# Editing a minibinder against bacterial HisIE

The starting design is a 94-residue helical minibinder that sits against strands and loops of the bacterial histidine biosynthesis bifunctional protein HisIE.

Target sequence: MTNYKIDFSKGLVPAILQDNQTKQVLMLGYMNQEAFDKTIEDGVVCFYSRSKQRLWTKGETSGHTQRVKDIHVDCDNDTILIDVIPNGPTCHTGSPKLF

Starting design: SKEEAKEELMKLFREFLKALRELYKKGDYSEEEAEKIHNKYEQKFLELMLKYGVLANEELEEFFDDVLDGFNSGGDIEKYEEQFEQILDNIFNN

The loop after the binder's second helix meets a target strand, where binder A56 and E58 form backbone hydrogen bonds with target L28. On the third helix, binder E61, E62, D65 and D66 face target W56 and the loops carrying K52, K58 and T61. On the second helix, binder N39 and E42 reach target H64 and K58, respectively.

All structures and outcomes come from computation, not experiment. Each round edits the best design so far, called the template.

## Round 1: E3→Q, E61→A, D65→E

This variant should bind the target more tightly than the starting design, and it becomes the template. Binder D65 touches only target T61, whereas the longer E65 packs against target W56 and G59 and hydrogen-bonds to T61 and S62. Binder A61 gives up a salt bridge to target K58 but keeps its packing, and position 3 lies outside the interface. The added reach at 65 is a plausible cause, although no edit is isolated.

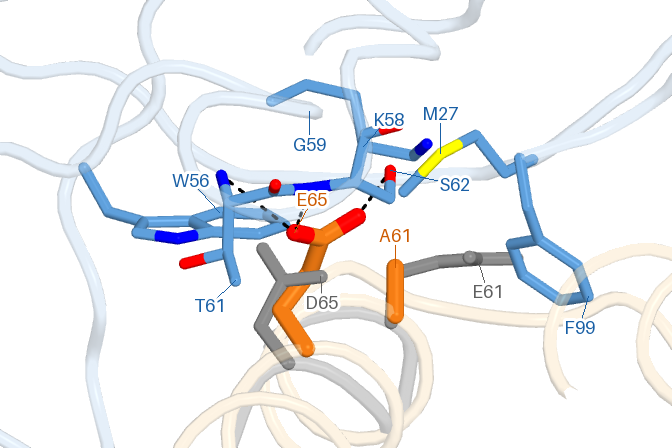
D65→E and E61→A near target W56, K58, T61 and S62, with old side chains gray, new ones orange and target residues blue. These views use one predicted model apiece and draw its polar contacts as dashes; a bond that most other predictions lack is treated as absent in the text.

## Round 2: L50→V, L55→Y, A56→G

Adding these edits should make binding weaker, and no reliable pose emerges. In the template, binder loop residues L55 and A56 lie along target V25 to L28. Tyrosine may crowd this patch, while glycine may loosen the backbone that pairs with it.

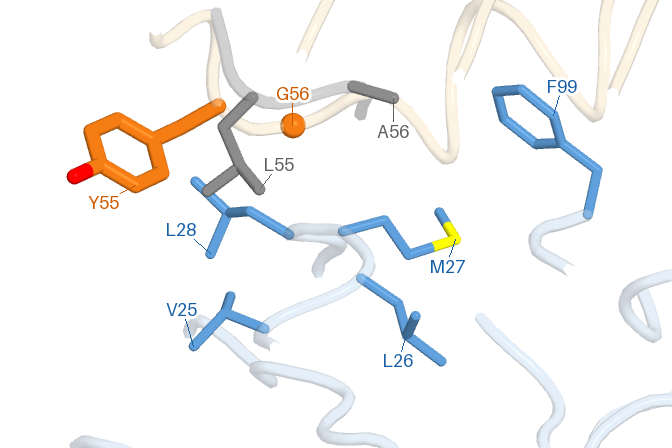
L55→Y and A56→G, laid onto the template's pose beside target V25, M27 and L28.

## Round 3: E42→Y, E58→T, E62→A

With these edits, the binder is predicted to grip the target far worse. Its placement is uncertain. The replaced glutamates hydrogen-bond to target H64, R50, S49 and S51 in the template, so the binder probably loses several polar anchors at once.

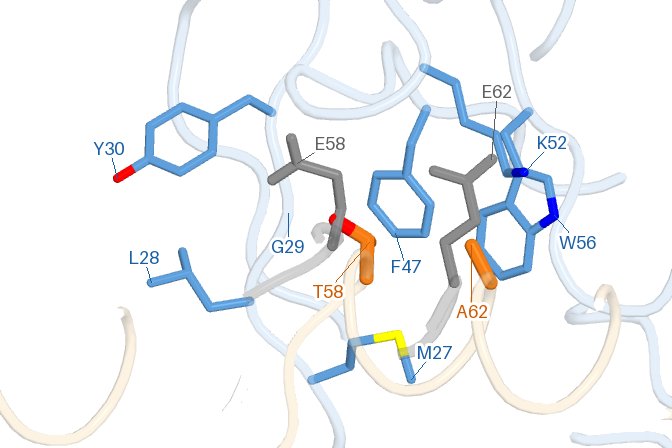
E58→T and E62→A with target L28, F47, K52 and W56.

## Round 4: E35→Q, A56→M, E58→Q

This variant should bind more tightly than the template, and it is carried forward. Binder Q58 trades a salt bridge with target R50 for hydrogen bonds to the backbone of target Y30 and Y48. An amide can donate as well as accept hydrogen bonds, which may suit this site. Binder M56 adds packing against target M27, and binder Q35, on the second helix, bonds to the backbone of target T61. Any of the three may contribute.

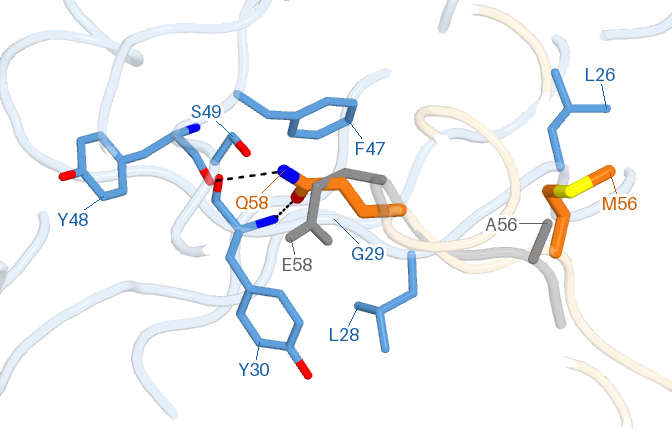
E58→Q and A56→M with target L28, Y30, F47 and Y48.

## Round 5: Q35→E, L46→Y, E65→I

These edits should weaken binding. On the second helix, binder Y46 gains a hydrogen bond to the backbone of target V25. However, binder E35 only grazes target T61 and S62, and the nonpolar I65 makes no lasting contact. Releasing this target loop seems to outweigh the gain.

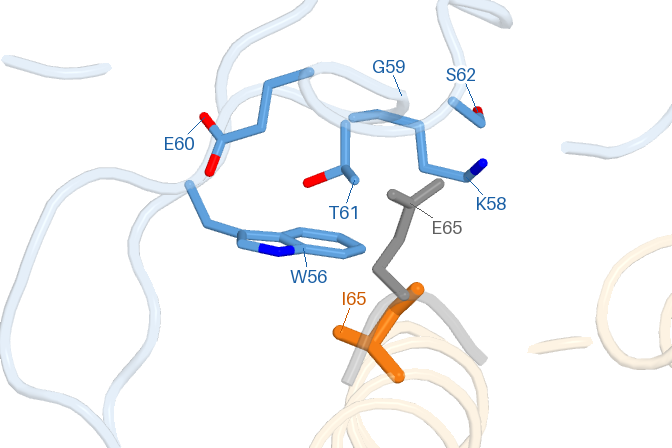
E65→I beside target W56 and the loop from K58 to S62.

## Round 6: E42→M, E62→W, E65→L

With these edits, the modelled grip is far worse, and the binder adopts a different pose. Binder W62 moves to target K10, G11 and L12, and binder L65 to target Y30 and R50. Hydrophobic side chains cannot replace the salt bridges to target K52 and K58, which probably help orient the binder.

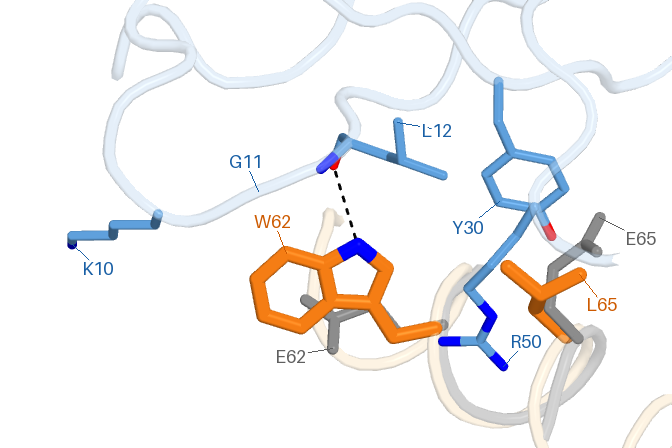
E65→L and E62→W near target K10, L12, Y30 and R50, with the old binder laid onto the new pose.

## Round 7: Q43→E, M56→A, Q58→K

This variant should bind far less tightly than the template. It has no dependable pose, so the causes are inferred. Alanine removes the side chain resting on target M27, and lysine puts a positive charge near target R50 in place of the backbone-binding amide.

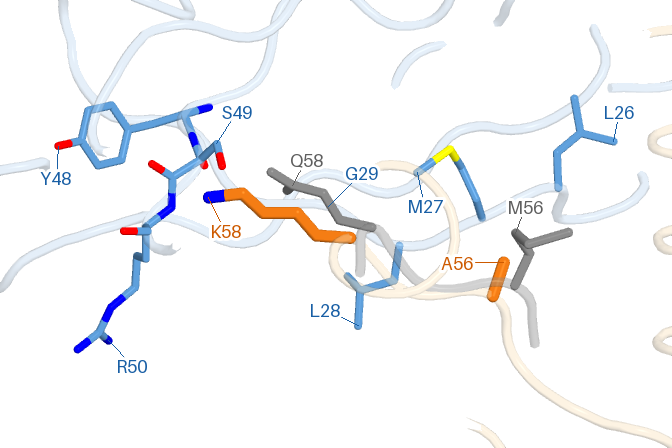
Q58→K and M56→A, laid onto the template's pose near target M27, Y48 and R50.

## Round 8: N39→Y, Q58→R, L68→K

Adding these edits should make binding much weaker, and the pose is unresolved. Arginine may be too long or too positive for the site between target G29, F47 and W56. The other edits replace binder residues that contact target S62 and may share the cost.

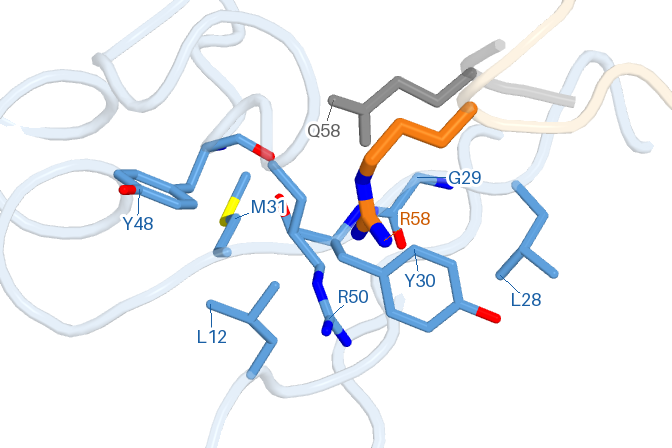
Q58→R, laid onto the template's pose near target L28, Y30, Y48 and R50.

## Round 9: Q35→K, N39→E, E65→W

With these edits, the binder is expected to hold the target far less well. Binder K35 keeps the bond to target T61, but binder E39 loses the one to target S62. Binder W65 leans on the same loop without glutamate's hydrogen bonds, suggesting that bulk is a poor substitute for them.

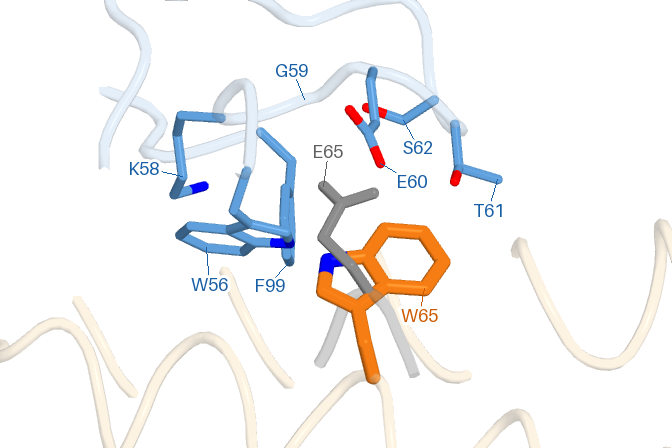
E65→W beside target W56, K58, T61 and S62.

## Round 10: N39→Q, L50→A, E62→A

This variant should bind less tightly than the template. Binder A62 still touches target W56 but loses the hydrogen bonds to target S49 and S51 and the salt bridge to K52. Binder A50 leaves target Q24, and binder Q39 only brushes target H64, so several losses probably add up.

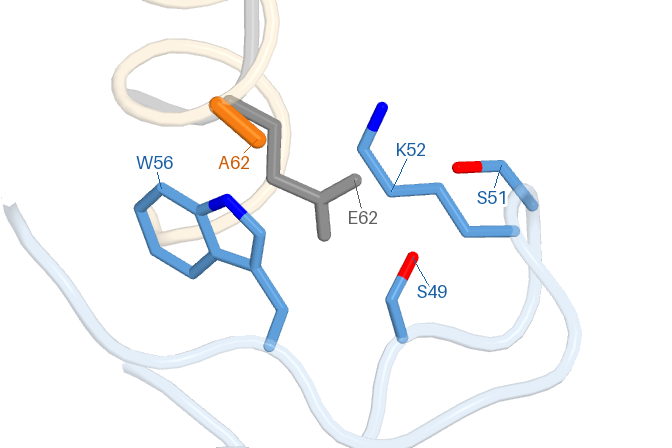
E62→A with target S49, S51, K52 and W56.

## Round 11: L46→V, N57→Y, L68→N

These edits should make binding weaker, and the pose shifts. Binder Y57 gains packing against target L28, but binder positions 35 and 68 both let go of target T61 and S62. The leucine at 68, on the third helix, may help keep that loop engaged.

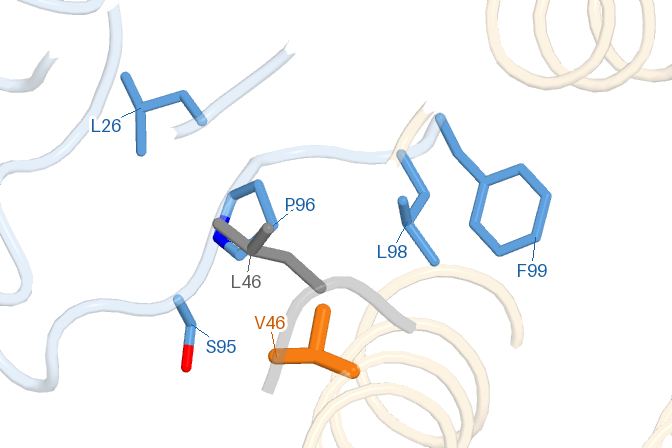
L46→V near target L26, L98 and F99.

## Round 12: Q35→E, Q58→A, E65→K

With these edits, the predicted grip is far worse, with no clear placement. Alanine cannot make side-chain hydrogen bonds to target Y30 and Y48. Lysine at binder position 65 reverses the charge near target K58 and may be repelled by it.

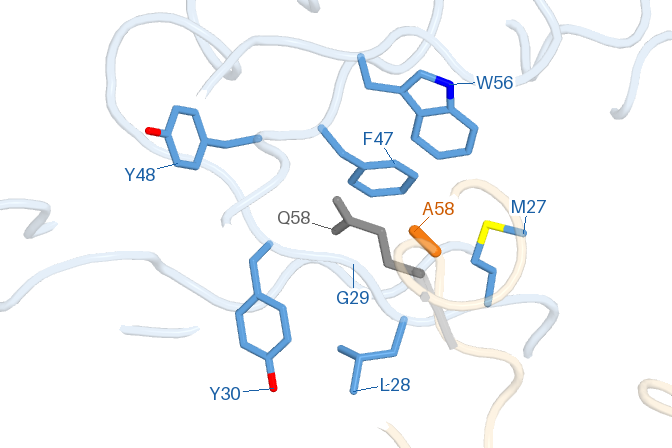
Q58→A with target G29, Y30, F47, Y48 and W56.

## Round 13: K36→A, F45→L, L55→I

This variant should bind more tightly, and it becomes the template. Binder I55 keeps contact with target M27 but loses target L28, and the second helix's A36 and L45 make no steady contact. Elsewhere, binder E65 gains a salt bridge to target K58 and a bond to the backbone of G59. The helices may settle differently, but the edited residues' own contacts do not explain the gain.

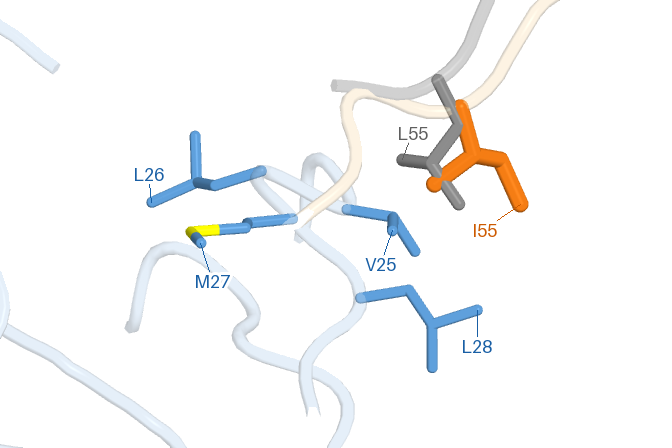
L55→I beside target V25, L26, M27 and L28.

## Round 14: L9→H, E32→K, L46→I

Adding these edits should leave binding about the same, so the template is retained. Binder I46 rests against target L26 as leucine does. Binder position 9 is away from the target and position 32 only skims it.

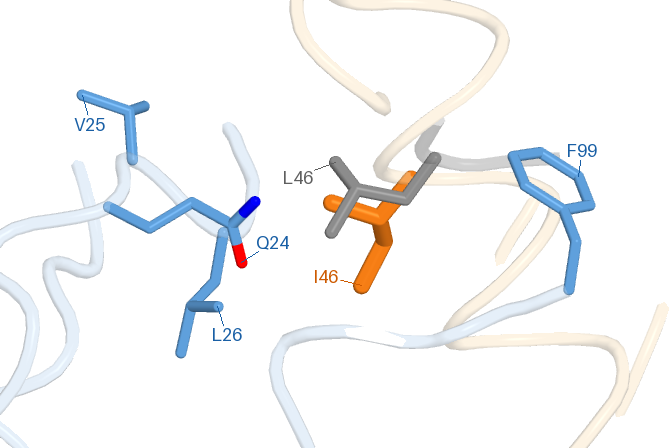
L46→I near target Q24, V25, L26 and F99.

## Round 15: E42→D, A61→R, E65→Q

With these edits, the binder should grip the target far worse. Binder D42 preserves the salt bridge to target K58, but binder R61 brings a positive charge close to that lysine, and binder Q65 loses its hold on the loop. Repulsion and the missing carboxylate are both plausible causes.

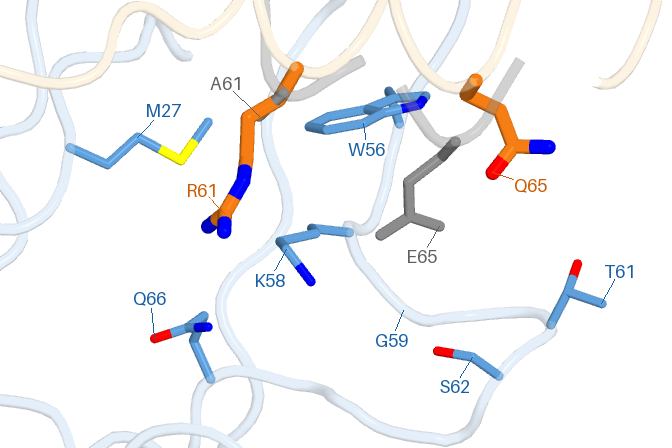
E65→Q and A61→R with target M27, W56, K58 and S62.

## Round 16: E42→D, L46→Y, Q58→W

This variant should bind far less tightly than the template, and it cannot be placed reliably. Tryptophan is probably too large for the site that glutamine occupies against the target strands, though the other edits may contribute.

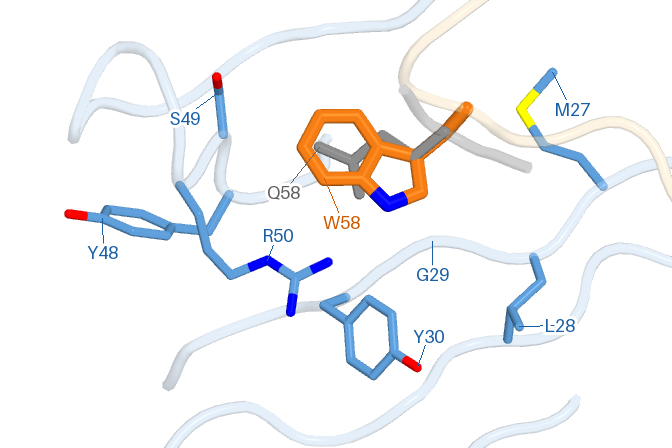
Q58→W with target L28, G29, Y30 and Y48.

## Round 17: N57→S, E81→I, I91→Q

These edits should make little difference to binding, and they are not kept. Binder S57, like the asparagine it replaces, only grazes target M27 and L28. Binder positions 81 and 91 lie on the fourth helix, outside the interface.

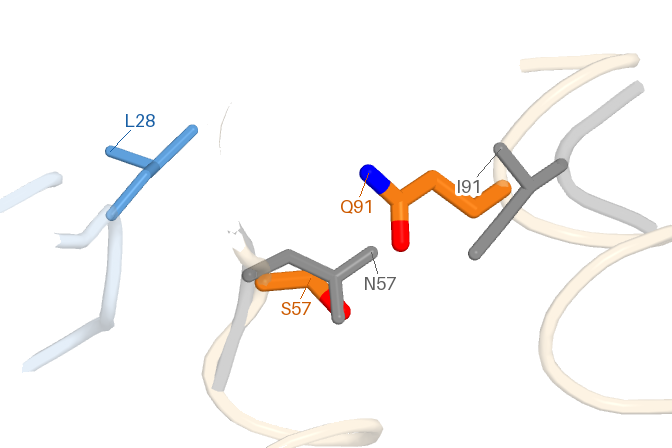
N57→S and I91→Q, with target L28.

## The final design and what the target favors

The best design comes from round 13 and is predicted to bind far more tightly than the start, with a confidently modelled interface. It carries E3→Q, E35→Q, K36→A, F45→L, L55→I, A56→M, E58→Q, E61→A and D65→E.

Final design: SKQEAKEELMKLFREFLKALRELYKKGDYSEEEAQAIHNKYEQKLLELMLKYGVIMNQELAEFFEDVLDGFNSGGDIEKYEEQFEQILDNIFNN

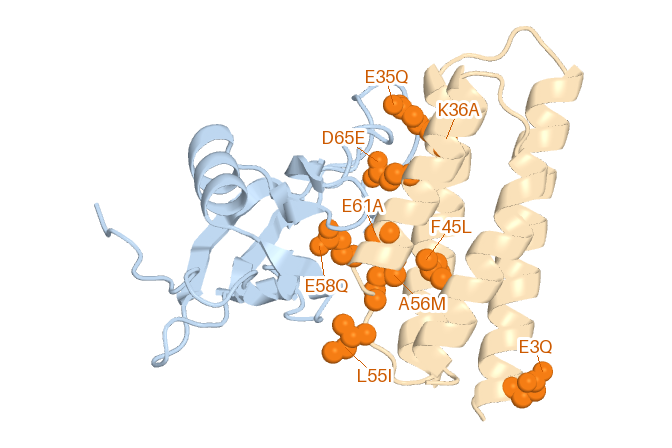
The final complex, with the target pale blue, the binder pale orange and side chains that differ from the start as orange spheres.

Because edits come in groups, preferences at single positions are inferences. The predictions favor an interface carried by the binder's third helix. Glutamine at 58 bonds to the backbone of the target strands, glutamate at 62 engages target S49, S51 and K52, and glutamate at 65 holds the target loop from K58 to S62. Acidic residues at binder positions 42 and 66 pair with target K58 and K52, and binder Q35 adds a bond to target T61.

Around these polar anchors, the predictions favor moderate nonpolar side chains: isoleucine at 55, methionine at 56 and a small alanine at 61 against target M27, leucine or isoleucine at 46, and leucine at 50 and 68. They disfavor shortened, bulky or basic residues at 58, a positive charge beside target K58, and exchanging the glutamates at 62 and 65 for hydrophobic side chains.